User: The target is an anti-sigma regulatory factor from Nocardiaceae: MTERNADHRAVDPARWTHHGHADPSSATILRRRVRRWAASFDVTEDLVDAIELATYEALANVVEHAYTTSDEPGIMTLTAVREDSTITITVVDAGIWKPPDPTPHRRHGLDLAAAVSDHLDLDHSAVGTVVSMTWALD

The starting binder is a nanobody, numbered sequentially rather than by an antibody scheme: QVQLVESGGGMVQPGGSLRLSCAASGFTVYDYIMSWVRRAPGKGPEWVSTIYSGEDLTNYADSVKGRFTISRDNAKNTLYLQMNSLKPEDTALYYCAARNPGTPLIHWGQGTQVTVSS

Predicted structure:
Amino acid sequence: MTERNADHRAVDPARWTHHGHADPSSATILRRRVRRWAASFDVTEDLVDAIELATYEALANVVEHAYTTSDEPGIMTLTAVREDSTITITVVDAGIWKPPDPTPHRRHGLDLAAAVSDHLDLDHSAVGTVVSMTWALD
Amino acid sequence: QVQLVESGGGMVQPGGSLRLSCAASGFTVYDYIMSWVRRAPGKGPEWVSTIYSGEDLTNYADSVKGRFTISRDNAKNTLYLQMNSLKPEDTALYYCAARNPGTPLIHWGQGTQVTVSS
Repeated sequence: MTERNADHRAVDPARWTHHGHADPSSATILRRRVRRWAASFDVTEDLVDAIELATYEALANVVEHAYTTSDEPGIMTLTAVREDSTITITVVDAGIWKPPDPTPHRRHGLDLAAAVSDHLDLDHSAVGTVVSMTWALD
Repeated sequence: QVQLVESGGGMVQPGGSLRLSCAASGFTVYDYIMSWVRRAPGKGPEWVSTIYSGEDLTNYADSVKGRFTISRDNAKNTLYLQMNSLKPEDTALYYCAARNPGTPLIHWGQGTQVTVSS
């Protein structure tokens, strides 16, 4: 694993975006990056833990459900934003349209992310699934 | 105000080519995740292709790989879809879609019709 983006974020540490394949190793790398980024703010360890946990559950959900009919996994996007007194993490799967999933076992992963974030929004469309999670810092 | 206007659709014979355009205003196409989605008669929406914000990374549905090419012209703030080797099953209303990577909001155009028939 290479810490490449630390030198790319010097001008705008409040916002970054990652596009990449939706696989387990990328999910692990992104979880750690989000934790490090969140910890760089003057916030509680409990909030850093909540952000990391919610982010990883959202990434794991994408990895589990973002299949194509091809051999290659789709592309997932993570965007991390700190604006004013809000942190927002947005996770998007790669171009695979899926209807809302009513099955109970699917809800358990997003249920945990929702429980530890101040707000979770889930949107399905023909361009993919978007999970947006927010925390108020004050 | 975000606005997307598709053009370039029309009728074409199998094996032919068309280039679709999506003129964007209210945002910079380079900063948004831009996609093409199509809806064939009587069917639900089908994702076609995406070009990702801030880089030249692209992705395609298996049904169009090798035949279609997504691109953008940042100076004209316009998204394109070059469609070659068109087949009757490519007949659909083609939509341009745009999303700021930091939000779940998707902006849609009104679509442009592509008809591939003998």

Expert: All structures and binding effects here come from computation, not measurement.

User: The first variant changes binder arginine 99 to glycine and isoleucine 106 to leucine. These CDR3 residues touch target Val130 and Val127, respectively. Does it bind more poorly than the start, as my colleague thinks?

Expert: Yes, predicted binding is far poorer. No reliable pose emerges, perhaps because glycine loosens the loop. The start remains our template, the design that receives the next substitutions.

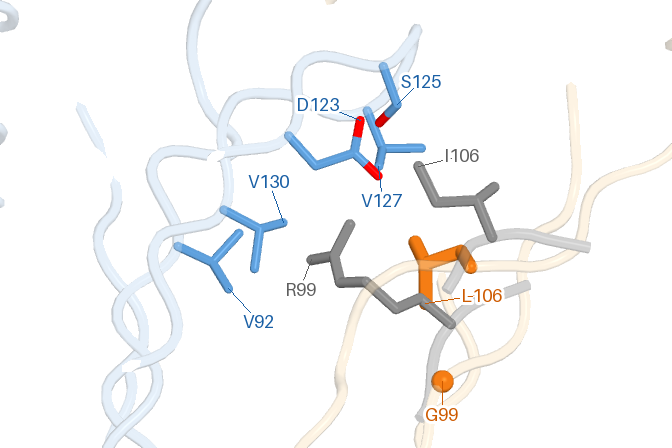
Arginine 99 to glycine and isoleucine 106 to leucine, with old side chains gray, new ones orange and target residues, including Val127 and Val130, blue. Only one of the repeated predictions is pictured each time, with dashes for its possible hydrogen bonds; some don't hold up in repeat predictions, and the text doesn't count them.

User: Is changing only arginine 99 to isoleucine, where it meets target Val130, going to make binding worse?

Expert: No, better in the prediction, so this becomes the template. Ile99 rests against target Val92 and Val127. Binder Ile33 also gains target Thr77 and Val92, and binder Ser35 reaches Val127. This valine-rich patch probably prefers a compact hydrophobic group to a long, charged one.

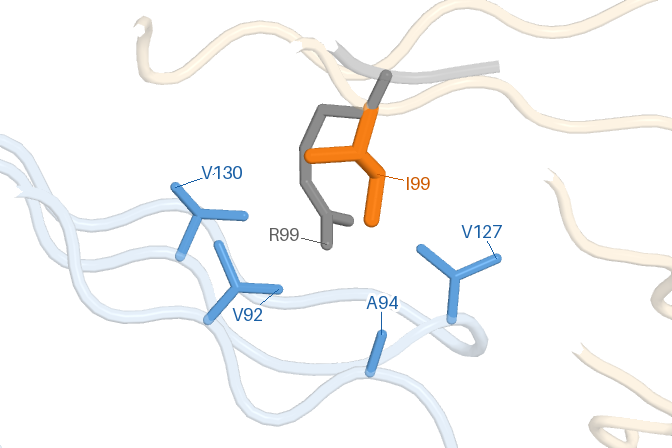
Arginine 99 to isoleucine, beside target Val92, Val127 and Val130.

User: In CDR2, Thr50 grazes target Ala94 and Gly95. Tyr52 contacts target His19 and Ile75 and hydrogen-bonds to Ala94's backbone, while binder Glu55 touches His19. With threonine 50 to isoleucine, tyrosine 52 to glutamate and glutamate 55 to arginine, is the binder stronger or weaker?

Expert: Far weaker, as modelled, with no dependable pose. Losing the aromatic ring may matter, but no substitution is isolated.

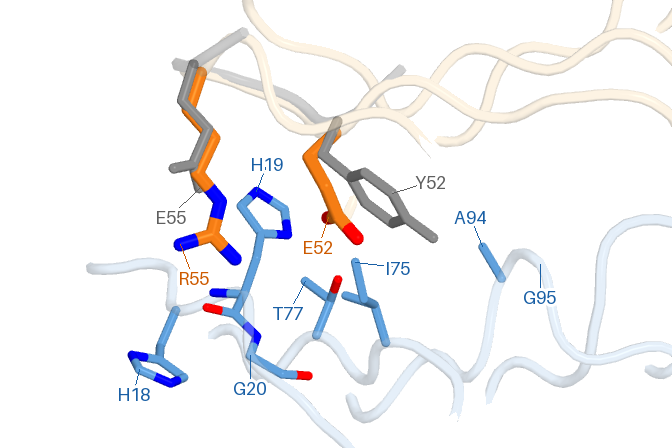
Tyrosine 52 to glutamate and glutamate 55 to arginine, overlaid on the template's pose near target His19 and Ile75.

User: What happens with tyrosine 52 to phenylalanine, asparagine 100 to aspartate and isoleucine 106 to methionine? The tyrosine bonds to target Ala94, the asparagine brushes Arg15, and the isoleucine contacts Asp123, Val127 and Val130.

Expert: Predicted binding goes down. Asp100 forms a salt bridge with target Arg15 and Met106 adds target Ser125, but Phe52 lacks the hydroxyl for the backbone bond. That loss may outweigh the gains.

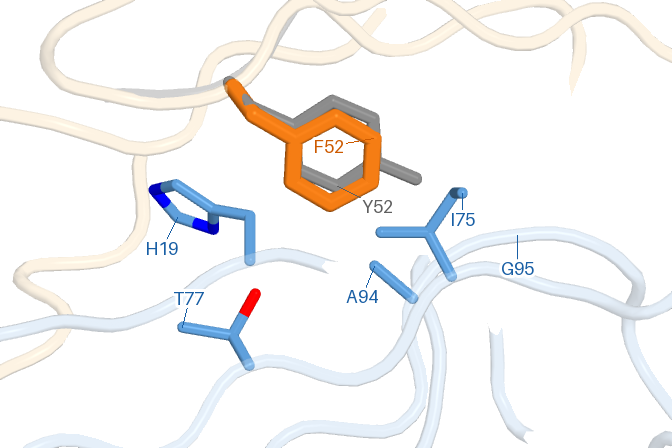
Tyrosine 52 to phenylalanine, beside target His19, Ile75 and Ala94.

User: Binder Ser53 hydrogen-bonds to target His19 through both backbone and side chain. Characterise the effect of serine 53 to phenylalanine.

Expert: Very unfavourable: computed binding suffers greatly, and the pose is uncertain. A bulky ring probably cannot fit where the small hydroxyl sits.

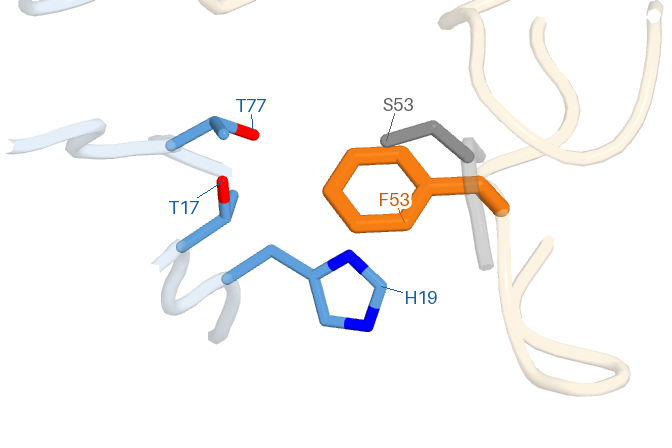
Serine 53 to phenylalanine, near target Thr17, His19 and Thr77.

User: Consider isoleucine 33 to phenylalanine in CDR1, tyrosine 52 to leucine and glycine 102 to tryptophan. On the target, the isoleucine touches His19, Thr77 and Val92, the tyrosine holds His19, Ile75 and Ala94, and the glycine skims Arg15, Thr79 and Thr90. My colleague expects poorer binding; do you?

Expert: Yes, the prediction agrees. Phe33 and Trp102 spread over the target's strands, but Leu52 keeps only target His19, and binder Ser53 loses its hydrogen bonds. The added bulk apparently cannot offset a disturbed CDR2.

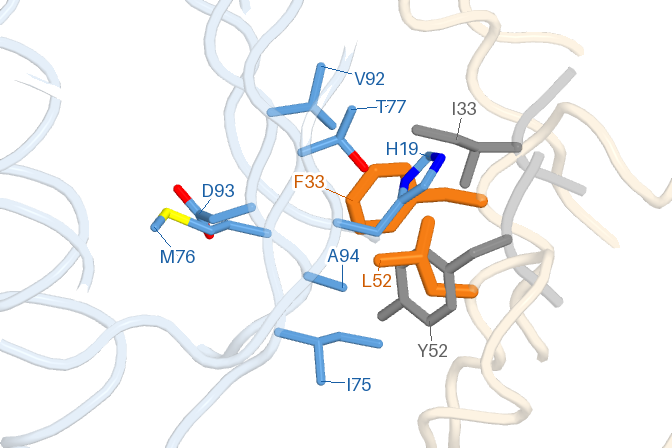
Isoleucine 33 to phenylalanine and tyrosine 52 to leucine, near target His19, Ile75 and Thr77.

User: Binder Pro104 lies against target Asp121 and Ser132. Is the proline 104 to serine variant going to bind worse?

Expert: No, about equally in the model, and the template stays. Ser104 only brushes that area, suggesting the proline's contacts contribute little.

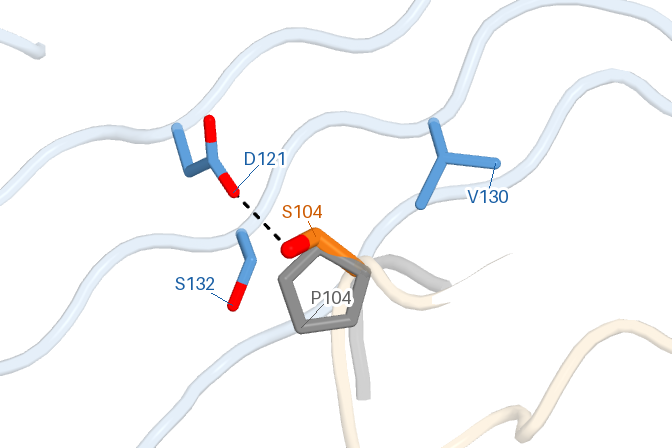
Proline 104 to serine, near target Asp121, Val130 and Ser132.

User: Take threonine 50 to glutamate, proline 104 to alanine and isoleucine 106 to glutamate. The originals lie by target Ala94, Asp121 and Asp123, respectively. Would you call the result stronger or weaker?

Expert: Much weaker, by prediction, without a trustworthy pose. Glu106 might be repelled by target Asp123, and either new charge could be costly to bury.

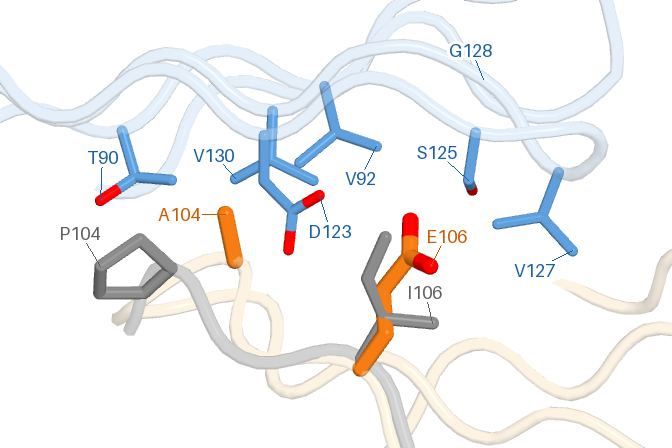
Isoleucine 106 to glutamate and proline 104 to alanine, overlaid on the template's pose near target Asp123, Val127 and Val130.

User: Binder Pro101 makes a backbone hydrogen bond to target Thr79, and Thr103 lightly touches target Thr90 and Val130. What happens with proline 101 to arginine and threonine 103 to alanine?

Expert: Binding is expected to fall sharply. No clear pose is available to explain it, though proline's rigidity may help shape CDR3.

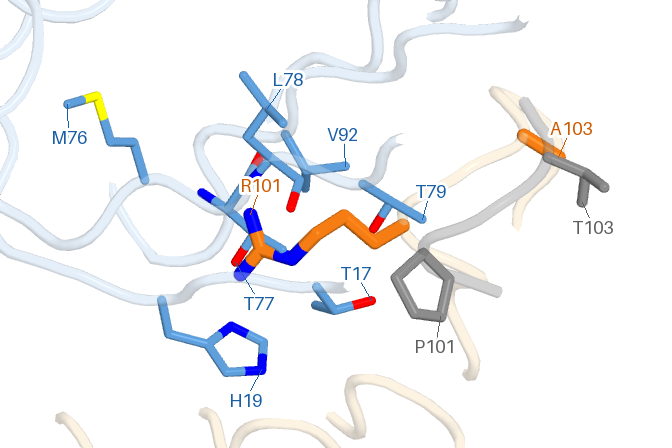
Proline 101 to arginine and threonine 103 to alanine, overlaid on the template's pose near target Thr17, Thr77 and Thr79.

User: Characterise tyrosine 52 to phenylalanine with asparagine 100 to isoleucine, replacing the residues that bond to target Ala94 and graze target Arg15.

Expert: Unfavourable: modelled binding suffers. Ile100 finds no steady partner, and Phe52 again keeps the ring contacts without the hydrogen bond. Both Phe52 variants point to the hydroxyl, although neither isolates it.

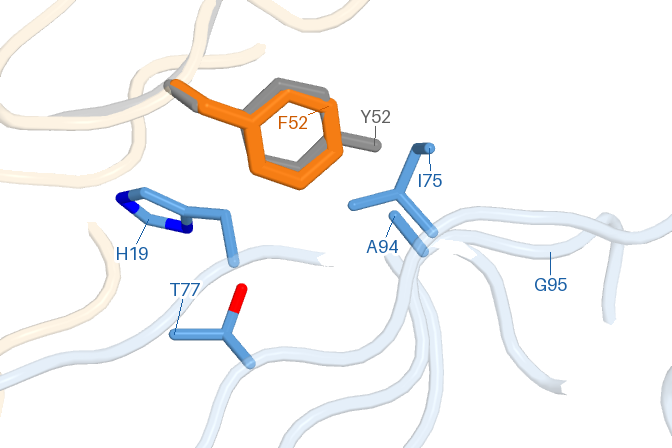
Tyrosine 52 to phenylalanine, with target His19, Ile75 and Ala94.

User: My colleague thinks serine 53 to threonine, at the position bonded to target His19, weakens binding. Is that true?

Expert: Yes, according to the prediction. Thr53 keeps the hydrogen bonds and presses against His19, but binder Glu55 loses its contact there. Even an extra methyl group seems to crowd this spot.

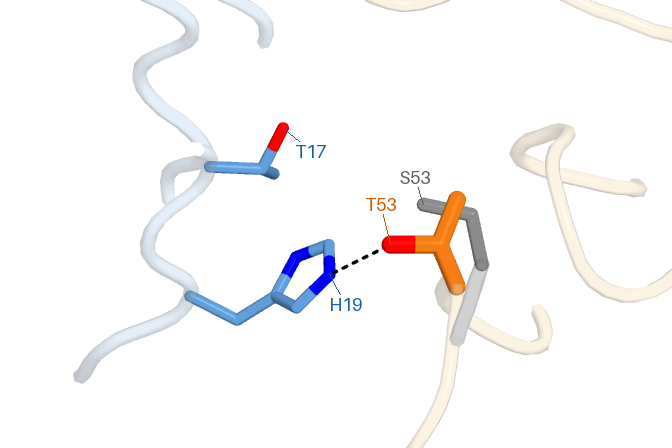
Serine 53 to threonine, beside target Thr17 and His19.

User: Is glycine 102 to aspartate with isoleucine 106 to lysine going to bind worse? The glycine skims target Arg15, and the isoleucine meets target Asp123, Val127 and Val130.

Expert: Yes, worse as computed, despite salt bridges from Asp102 to target Arg15 and from Lys106 to target Asp123. The contacts do not explain the drop, though holding a charge against valines may be costly.

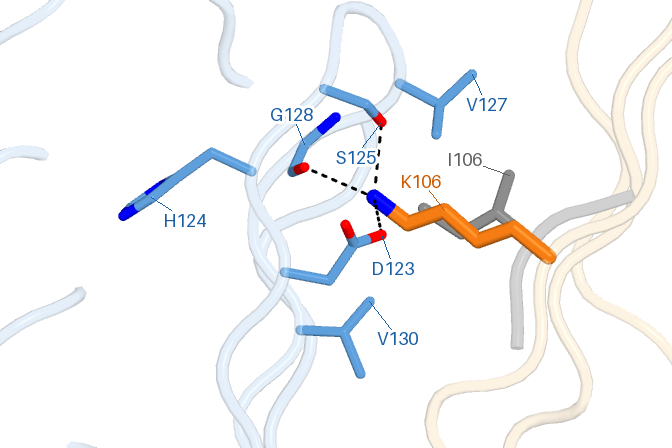
Isoleucine 106 to lysine, near target Asp123, Ser125 and Val127.

User: With just isoleucine 106 to leucine on that same patch, is the binder stronger or weaker?

Expert: Neither; predicted binding is comparable, and the template keeps isoleucine. Leu106 retains only target Val127, which may be enough. This hints that Gly99 causes the first variant's decline.

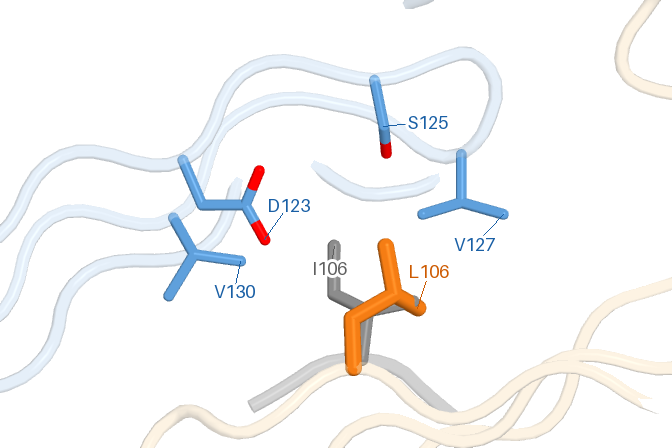
Isoleucine 106 to leucine, near target Asp123, Val127 and Val130.

User: What happens with tyrosine 52 to valine, leucine 57 to histidine and threonine 103 to isoleucine? The first two share target Ile75, while the threonine grazes target Thr90 and Val130.

Expert: Computed binding drops steeply, leaving no convincing pose. Removing the tyrosine ring and making its neighbour more polar could both undermine packing around Ile75.

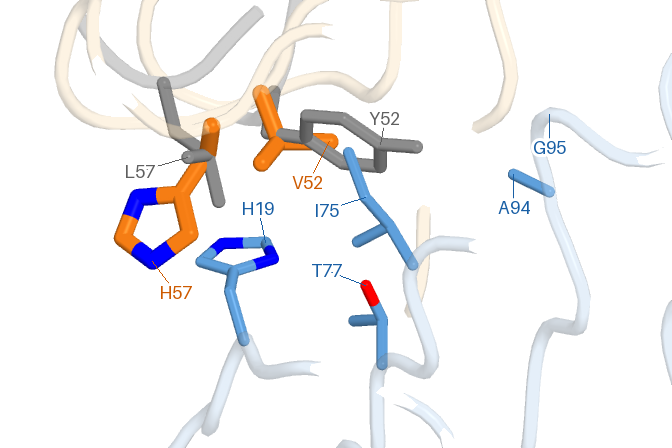
Tyrosine 52 to valine and leucine 57 to histidine, near target His19 and Ile75.

User: Characterise tyrosine 52 to isoleucine, glutamate 55 to serine and isoleucine 99 to glutamate. The first two touch target His19, and the third touches target Val92 and Val127.

Expert: Strongly unfavourable in the prediction, and the binder cannot be placed reliably. A carboxylate among valines and the missing tyrosine are both plausible causes.

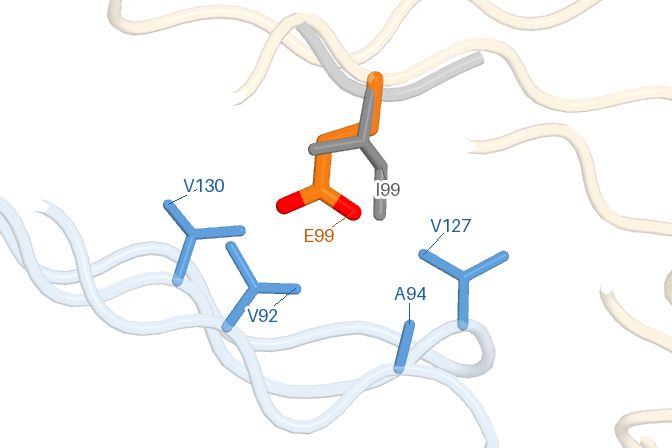
Isoleucine 99 to glutamate, overlaid on the template's pose near target Val92, Val127 and Val130.

User: Consider glycine 102 to tryptophan, threonine 103 to lysine and proline 104 to tryptophan. The first two sit loosely near target Thr90, and the proline contacts target Asp121 and Ser132. Is my colleague right to expect poorer binding?

Expert: No, it is predicted to bind more strongly and becomes the template. The pose shifts: Trp102 covers target Arg15, Trp16, Thr17 and Thr79, while Trp104 covers target Thr77, Thr90, Val92 and Val130. Binder Lys103 has no steady contact, and Ile33 loses target Thr77 and Val92. Broad rings lying across the strands may explain the gain.

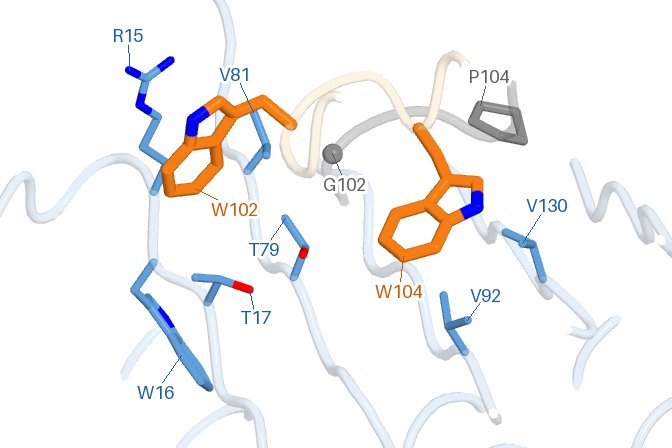
Glycine 102 to tryptophan and proline 104 to tryptophan, near target Arg15, Thr79 and Val92.

User: If those rings on the strands go, through tryptophan 102 to glutamate and tryptophan 104 to glycine, is the result stronger or weaker?

Expert: Far stronger, as modelled, so both substitutions are kept. Glu102 forms a salt bridge with target Arg15, contacts Thr79 and Val81, and makes a backbone hydrogen bond to Thr90. Gly104 hardly touches the target. Binder Ile33 regains target Thr77 and Val92, and Tyr52 bonds to target Ala94 again. Shedding bulk may let the binder settle while glutamate pairs with arginine, but the two effects are not separated.

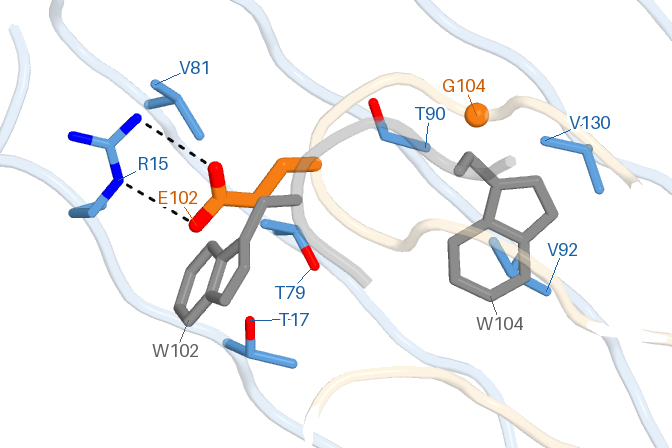
Tryptophan 102 to glutamate and tryptophan 104 to glycine, near target Arg15, Val81 and Thr90.

User: Which design is best overall?

Expert: The one carrying Ile99, Glu102, Lys103 and Gly104, predicted to bind far better than the start: QVQLVESGGGMVQPGGSLRLSCAASGFTVYDYIMSWVRRAPGKGPEWVSTIYSGEDLTNYADSVKGRFTISRDNAKNTLYLQMNSLKPEDTALYYCAAINPEKGLIHWGQGTQVTVSS

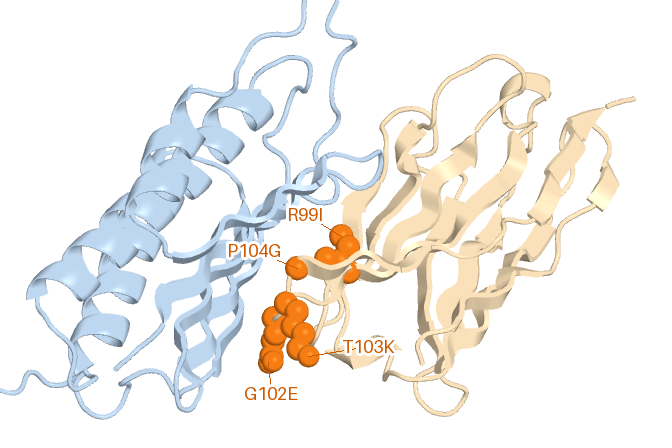
The final complex, with the target pale blue, the binder pale orange and side chains that differ from the start as orange spheres.

User: What does this target want from a binder?

Expert: The predictions favour hydrophobic side chains on target Val92, Val127 and Val130: isoleucine at binder position 99, and isoleucine or leucine at 106. Binder Ile33 spans target His19, Thr77 and Val92, while framework Val37, Pro45, Trp47 and Trp108 rest on the target's loops.

In CDR2, they favour Tyr52, with its ring on target His19 and Ile75 and its hydroxyl bonded to Ala94, and a small Ser53. In CDR3, they favour keeping Pro101 by target Thr79 and placing Glu102 against target Arg15, together with Gly104.

They argue against enlarging binder position 53 and, on evidence from combined substitutions, against replacing Tyr52 or introducing charge at 106. Charge at 99 also fares poorly. Extra salt bridges or contacts do not by themselves ensure better predicted binding.